User: What is the target, and where does the antibody sit on it?

Model: It is a phosphopantetheine-containing protein from Actinomycetes, possibly a single domain of it. The antibody's variable fragment is modelled against a patch of helices and adjoining loops that includes both ends of the target chain. All structures and binding effects here are computational predictions, not measurements.

User: These are the sequences, each chain numbered sequentially.

Target: MAVYEGAVAQVWADVIGVDVSEVDTVTSFFDVGGNSFLLIKLVDELNSVLGIETDIVALLEYSTIEEFVAHCNSRLDRAESEPA

Starting antibody: VH: QVQLQESGPGLVKPSETLSLTCTVSGGSIGEKFVYWGWIRQPPGKGLEWIGSIDSRGRTYYNPSLKSRVTISVDTSKNQFSLKMNSMTAADTAVYYCAREDEIFLRGRRGYSFLVFLYWGQGTLVTVSS VL: QSALTQPPSVSGAPGQRVAISCTGSSANIRLGRYVHWYQQLPRTAPKLLIYGNSNRPSGVPDRFSGSQSGTSASLVITGLQPEDEADYFCQSPGSSPTDRVFGTGTKVTVL

This is the structural model for those sequences.
């Protein structure tokens, strides 16, 4: 399933407690009020709400929405292009 | 209310470059989480996506057209543009600009969809000597 | 690259049911790869009709419905009305999930 920045931004906004219009896709989660506790919640919400199979390690490595979405879609492209 | 309007020449000579502009009103070209696209339709035929550009200038092109297409944004004029090189008679079509919006359906297994929600009226471009 | 295949035309009398198929490959249509439908009335721009296989935007009558099975999608119009006479296009991803591939289009004629 393709991952788009708007949906991820909405989940981020909900977790941090801000309006989605305030979310910057190139700013780190930790620079906009994120912390380790909210990161766990973010991972849980991304997996449950969007059906993404992600984890804390991915969010630590790709901590902006832009980086995270690009990572998810590159995983999806490899999986979809390979024979099952 | 977002509105889009195509502008540019209606006639292009073979081998020349098409240049079209889409003027956005009722909204900002810098709107987050949307994509600005070009789609064409040869007379009496179907739709073909040409490409899209997002608010940060990242471009996405139809692989079959990529070698001759450039899409750009002019934020000062609230416009985005299409350039297509090496035009031929096969490129004769109505050219639409459009905005792709993300629709997000919340649920336990939520989905998001990127759809062409707003379209311009289209402009006919004829490639002829 | 490859367009999604649709029948060139379908027709029905007012009140009847018509169905439009949209056939692709597993690169276009499968679980997790969704189909959208656009209606194009004569001499107008396309308009979103169905998204995510089966969801109707606000303002689209419930006589329009969509579904997906295997590598195919279907648009069904029940209670066909004269104003439904239009071209209908499906749209899906391509080889990349960021590609946008349109179907060949189906002209619906109301008899």
């Amino acid at each position: 399933m393709a991952v788009y920045e708007g949906a991820v931004a909405q989940v981020w906004a909900d977790v941090i407690g801000v309006d989605v219009s305030e979310v910057d896709t190139v700013t780190s989660f930790f620079d906009v009020g994120g912390n380790s506790f909210l990161l766990i919640k973010l991972v849980d919400e991304l997996n449950s709400v969007l059906g993404i199979e992600t984890d804390i390690v991915a969010l630590l490595e790709y901590s902006t929405i832009e980086e995270f979405v690009a990572h998810c879609n590159s995983r999806l492209d490899r999986a979809e292009s390979e024979p099952a | 209310q977002v509105q889009l309007q195509e502008s540019g020449p209606g006639l292009v000579k073979p081998s020349e470059t098409l240049s079209l502009t889409c003027t956005v009103s009722g909204g900002s070209i810098g709107e987050k989480f949307v994509y600005w696209g070009w789609i064409r339709q040869p007379p009496g035929k179907g739709l073909e996506w040409i490409g899209s550009i997002d608010s940060r200038g990242r471009t996405y092109y139809n692989p079959s057209l990529k070698s001759r297409v450039t899409i750009s944004v002019d934020t000062s004029k609230n416009q985005f543009s299409l350039k297509m090189n090496s035009m031929t008679a096969a490129d004769t079509a109505v050219y639409y600009c459009a905005r792709e919006d993300e629709i997000f359906l919340r649920g336990r297994r939520g989905y998001s969809f990127l759809v062409f929600l707003y379209w311009g009226q289209g402009t006919l471009v004829t490639v002829s000597s | 690259q490859s367009a999604l295949t649709q029948p060139p035309s379908v027709s029905g009398a007012p009140g009847q049911r018509v169905a439009i198929s949209c056939t692709g490959s597993s690169a276009n249509i499968r679980l997790g790869r969704y189909v959208h439908w656009y209606q194009q009335l004569p001499r107008t721009a396309p308009k979103l009709l169905i998204y995510g296989n089966s969801n109707r935007p606000s303002g689209v009558p419930d006589r329009f419905s969509g579904s997906q099975s295997g590598t195919s999608a279907s648009l069904v119009i029940t209670g066909l009305q004269p104003e439904d006479e239009a071209d209908y296009f499906c749209q899906s991803p391509g080889s990349s999930p960021t590609d946008r591939v349109f179907g060949t289009g189906t002209k619906v004629t109301v008899l």

What does heavy G110R do?

Model: G110, in CDR-H3, forms a backbone-to-backbone hydrogen bond with target V49. The mutant comes out level with the start in the prediction. The arginine only grazes V49 and L50, and the hydrogen bond goes, with no evident cost. The start remains the reference, the best design so far.

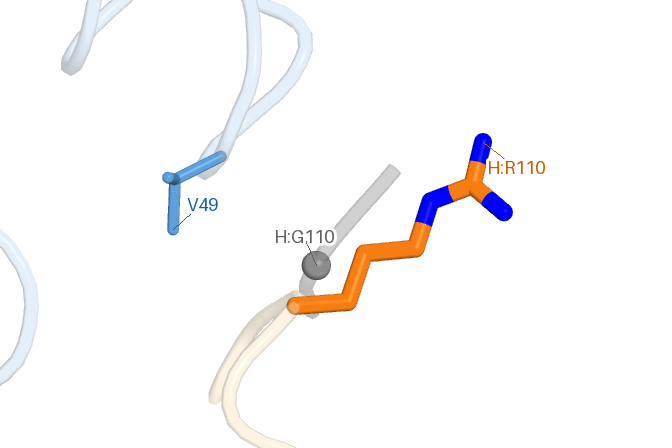
Heavy G110R near target V49, with the old side chain gray, the new one orange and the target blue. Each close-up shows one of several predicted models, with close polar atoms joined by dashes; the text follows the consensus of the predictions, so the two can differ.

User: What about light R30F?

Model: R30, in CDR-L1, lies against target E80 in a salt bridge. This mutant comes out ahead in the prediction and becomes the reference. The phenylalanine hardly reaches E80, while light P97 gains contact with target N73 and light Y34 leaves M1. The bridge seems dispensable, and a shift in the light chain's seating may explain the gain.

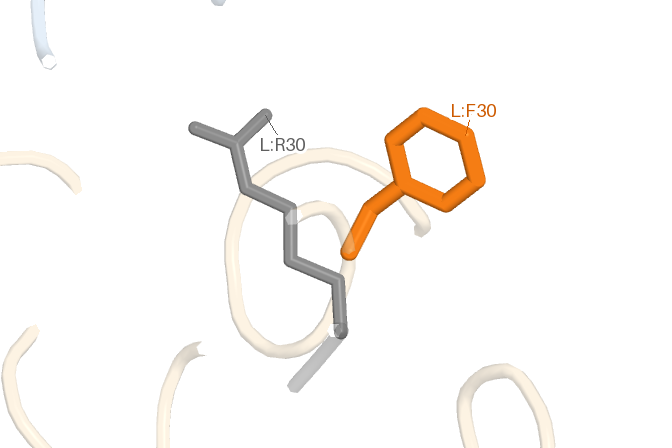
Light R30F, with the old binder overlaid on the new pose and no target residue in range.

User: And heavy G110R on that background?

Model: The glycine's partner is target V49, and the prediction is a tie. Arginine keeps the backbone bond, rests against V49 and forms a salt bridge with target D14, but heavy F104 loses L50. Gains and losses may cancel, and G110 stays.

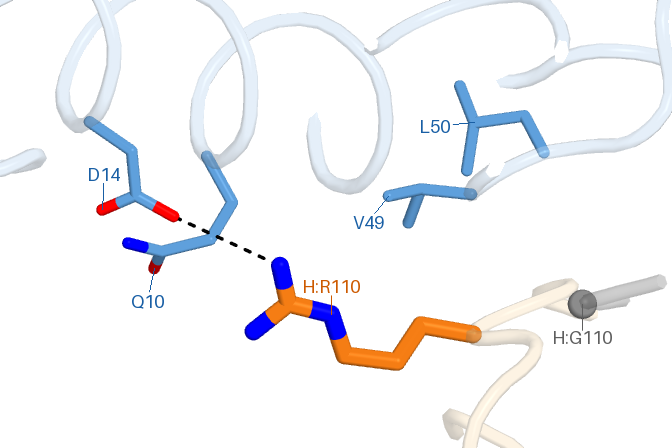
Heavy G110R with target Q10, D14, V49 and L50.

User: Does heavy D54N matter?

Model: D54, in CDR-H2, has no lasting target contact. In the prediction the mutant comes out ahead, so the reference is now light R30F + heavy D54N. Asparagine makes no lasting contact either; light P97 gains target L76, and heavy R58 loses its bridge to E5. Removing a negative charge may suit this acidic target, though the contacts don't establish that.

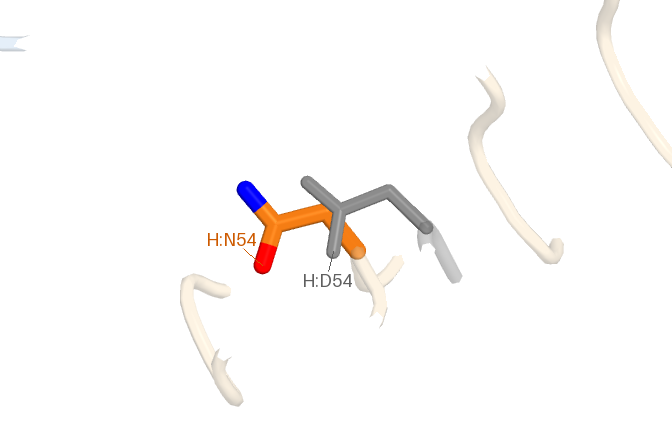
Heavy D54N, with no target residue near enough to draw.

User: How does heavy Y111E fare?

Model: Y111, in CDR-H3, rests on target M1. The mutant comes out even in the prediction and is set aside. Glutamate finds no steady partner, suggesting the ring contributes little.

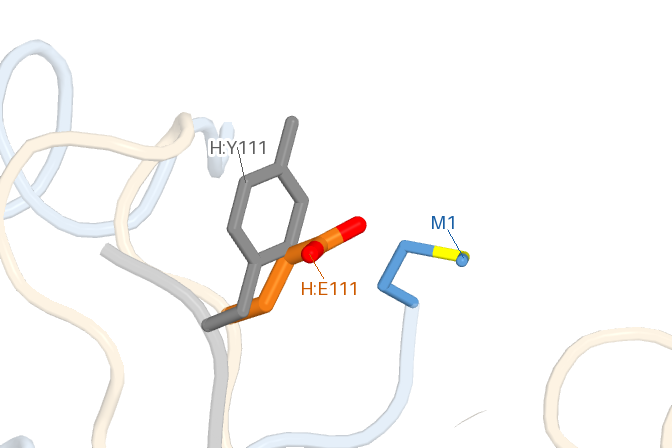
Heavy Y111E beside target M1.

User: What if heavy G110R joins both retained swaps?

Model: Starting from glycine's backbone bond to target V49, the prediction again shows no real change. Arginine keeps that bond and leans on V49, without the D14 bridge. Its shifting contacts suggest it has no settled niche, and glycine remains.

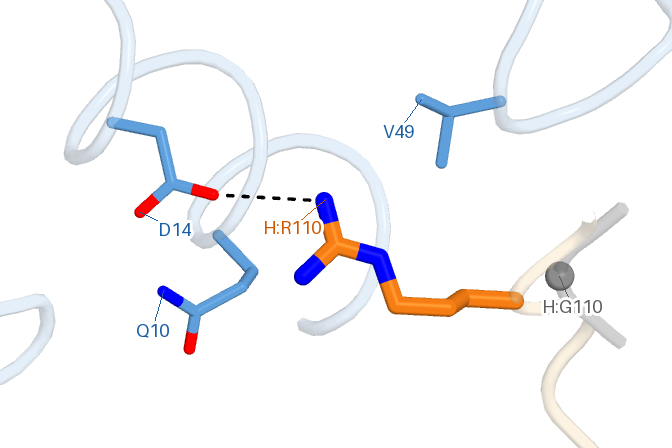
Heavy G110R with target Q10, D14 and V49.

User: And light S96T?

Model: S96, in CDR-L3, just brushes target D77. The mutant is level in the prediction, so the reference holds. Threonine sits more closely against D77, but light P97 loses L76, perhaps an even trade.

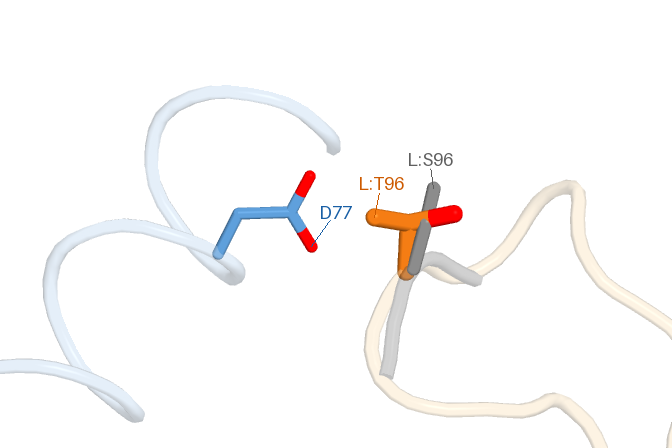
Light S96T next to target D77.

User: What happens with heavy F104E?

Model: F104, in CDR-H3, lies across target A7, Q10 and L50. The mutant comes out behind in the prediction and is dropped. Glutamate holds none of those contacts, and heavy R109's new contacts with D14 and V49 don't compensate. This largely nonpolar patch probably suits a hydrophobic ring better than a charge.

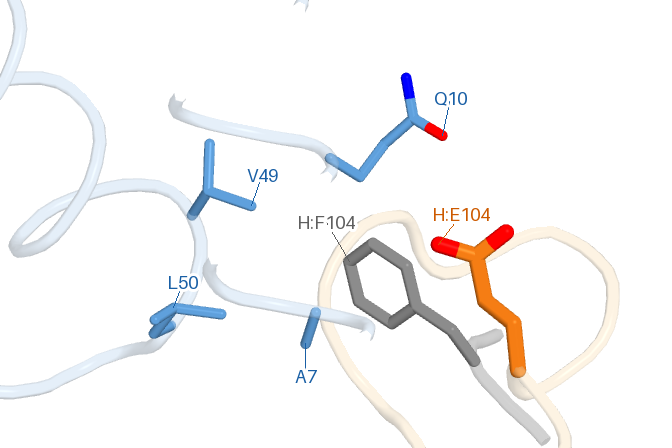
Heavy F104E with target A7, Q10, V49 and L50.

User: What about light L31M?

Model: L31, in CDR-L1, scarcely meets target E80. Neither version leads in the prediction, and leucine stays. Methionine is just as peripheral, which likely explains the tie.

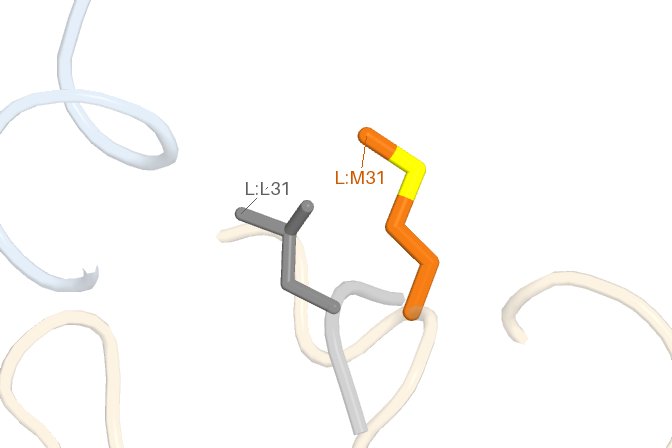
Light L31M, with the old binder overlaid on the new pose and no target residue in range.

User: How about heavy F33W?

Model: F33, in CDR-H1, nestles against target E5, G6, A9, V20 and T25. The prediction has the mutant coming out behind, so F33 is kept. Tryptophan touches the same residues, leaving the loss unexplained by contacts; its larger ring may fit less comfortably.

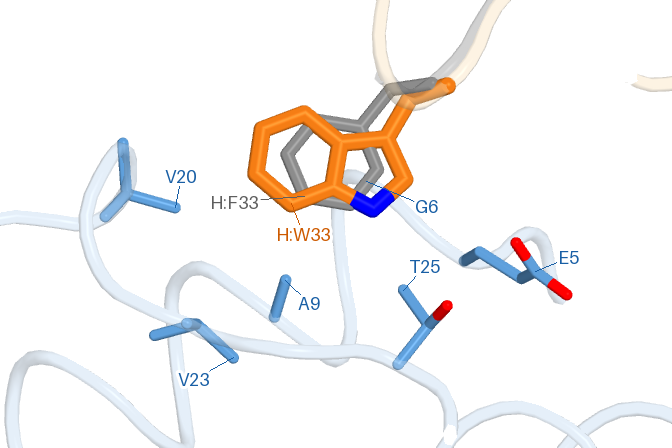
Heavy F33W among target E5, G6, A9, V20, V23 and T25.

User: And heavy S112K?

Model: S112, in CDR-H3, lightly touches target Y4 and A7. This mutant comes out far behind in the prediction and is discarded. It yields no reliable pose, so its contacts can't be read. A long, charged side chain may not fit where serine tucks in.

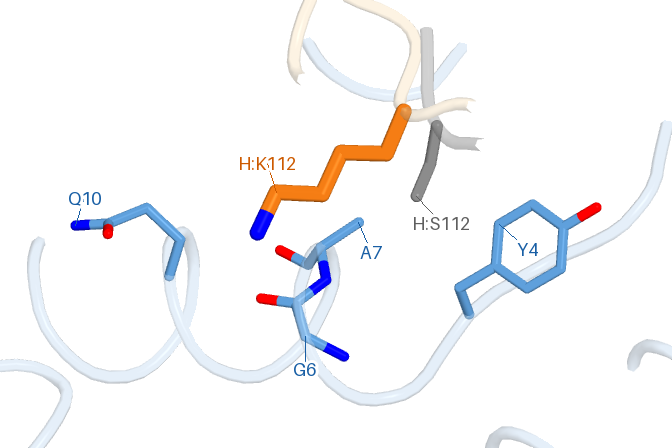
Heavy S112K with target Y4, G6, A7 and Q10.

User: What does light S95K do?

Model: S95, in CDR-L3, skims target D77 and E80. The prediction is essentially unchanged, as is the reference. Lysine brushes those residues and S81 but forms no salt bridge, so its charge apparently goes unused.

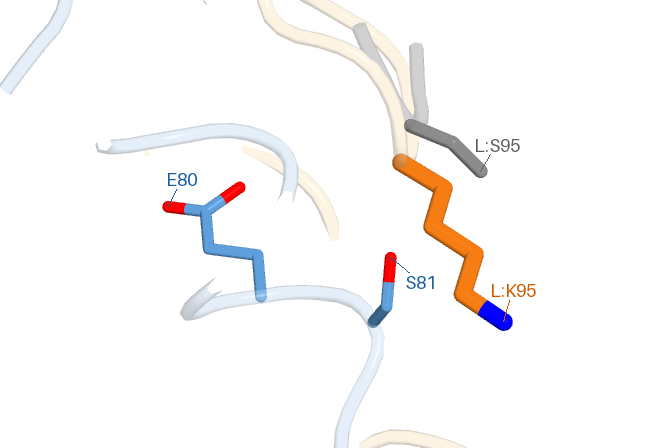
Light S95K near target E80 and S81.

User: What about heavy F33L?

Model: The ring it replaces spans target E5, G6, A9, V20 and T25. Leucine comes out behind in the prediction and isn't adopted. It reaches only E5 and G6, and heavy K32 loses its hydrogen bond to the V23 backbone. Taken with tryptophan, this suggests phenylalanine's size and shape matter beyond hydrophobicity alone.

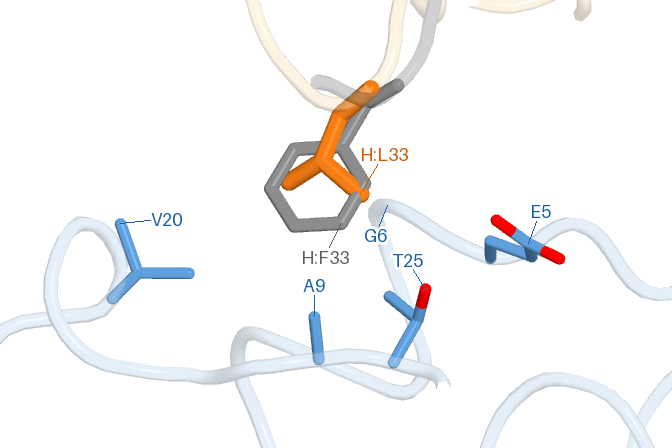
Heavy F33L with target E5, G6, A9, V20 and T25.

User: And heavy R58K?

Model: R58, in CDR-H2, forms a salt bridge with target E66. The two designs come out level in the prediction, and arginine stays. Lysine has no steady contact, so the bridge seems expendable, perhaps because heavy R56 also pairs with E66.

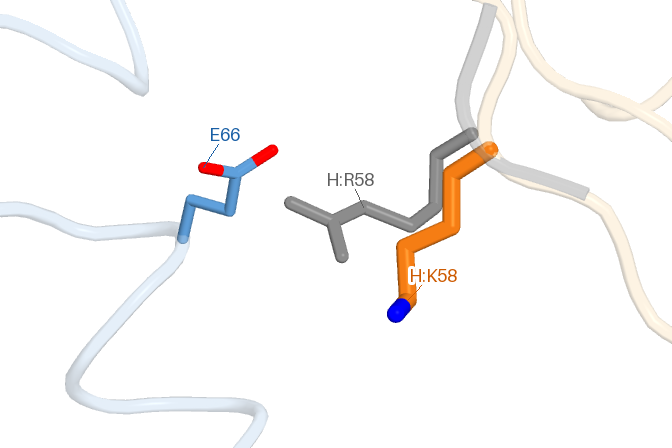
Heavy R58K near target E66.

User: How does light R33N compare?

Model: R33, in CDR-L1, pairs with the charge of target E80. The prediction shows a draw, leaving the reference as it is. Asparagine makes no lasting contact, another hint that bridging to E80 adds little.

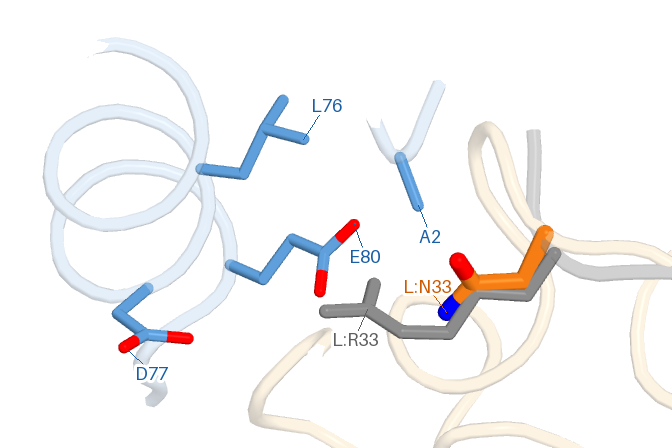
Light R33N with target A2, L76, D77 and E80.

User: What about light N28D?

Model: N28, in CDR-L1, only grazes target E80. The mutant comes out even in the prediction and isn't kept. Aspartate has no stable partner, while heavy R109 gains a hydrogen bond to the target's L50 backbone. Position 28 is probably too remote to matter much.

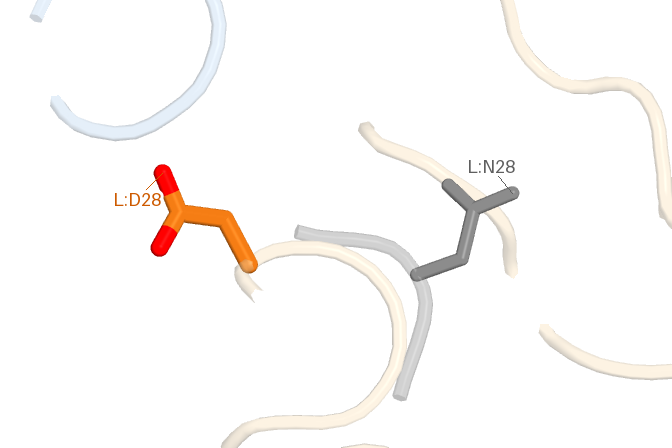
Light N28D, with the old binder overlaid on the new pose and no target residue in range.

User: And light S95G?

Model: The serine is in slight contact with target D77 and E80. Removing its side chain leaves the prediction about level, so S95 stays. Glycine skims the same residues; as with lysine, the side chain seems to count for little.

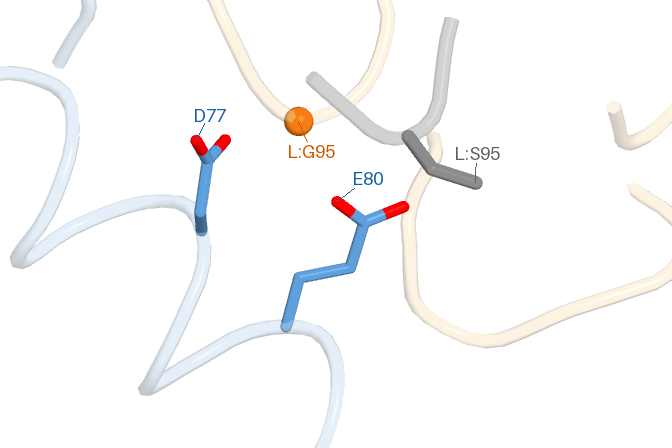
Light S95G beside target D77 and E80.

User: What does light P97V do?

Model: P97, in CDR-L3, sits against target A2, N73, L76 and D77. The mutant comes out far ahead in the prediction and becomes the reference. Valine keeps N73 and L76, and its backbone hydrogen-bonds to D77. Light S95 gains a backbone-to-backbone bond with target R78. Light R33 trades its E80 bridge for a bond to the L76 backbone, despite nearing the like-charged R78. Unlike proline, valine has a backbone NH and more freedom to turn, which plausibly lets the loop settle against the target.

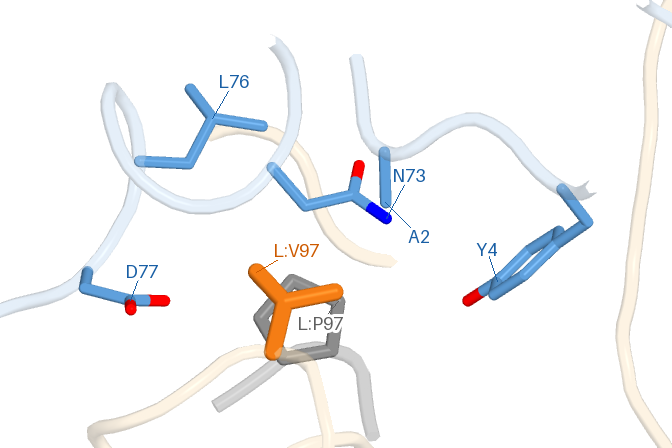
Light P97V with target A2, Y4, N73, L76 and D77.

User: Which design is best overall, and what does this target want?

Model: The best is light R30F + heavy D54N + light P97V, which comes out far ahead of the start in the prediction, with a confidently modelled interface.

Its sequence: VH: QVQLQESGPGLVKPSETLSLTCTVSGGSIGEKFVYWGWIRQPPGKGLEWIGSINSRGRTYYNPSLKSRVTISVDTSKNQFSLKMNSMTAADTAVYYCAREDEIFLRGRRGYSFLVFLYWGQGTLVTVSS VL: QSALTQPPSVSGAPGQRVAISCTGSSANIFLGRYVHWYQQLPRTAPKLLIYGNSNRPSGVPDRFSGSQSGTSASLVITGLQPEDEADYFCQSPGSSVTDRVFGTGTKVTVL

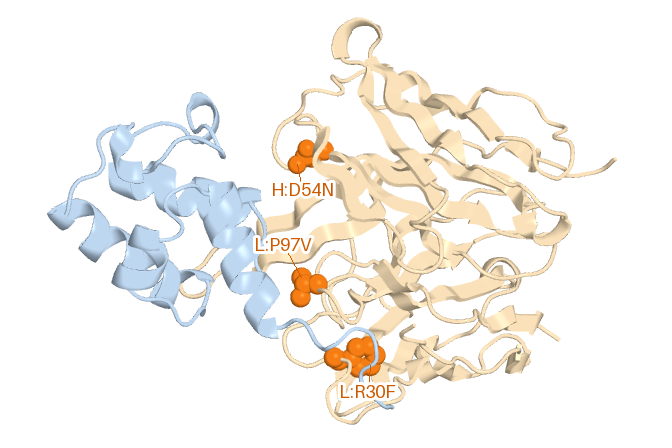
The whole final complex, with the target pale blue, the binder pale orange and the changed side chains as orange spheres.

The predictions favor phenylalanine at heavy 33, against target E5, G6, A9, V20 and T25, and at heavy 104, over A7, Q10 and L50. They favor valine at light 97, beside N73 and L76, with backbone bonds along target L76 to R78. Light F30 and neutral heavy N54 also help, for less clear reasons.

Heavy R56 pairs with target E5 and E66, and heavy R106 with D14, while heavy K32 and E102 hydrogen-bond to the target backbone. No swap tests these, so their importance is inferred.

The predictions argue against tryptophan or leucine at heavy 33, glutamate at heavy 104 and especially lysine in place of the small serine at heavy 112. Salt bridges to target E80 and arginine at heavy 110 offer no predicted advantage.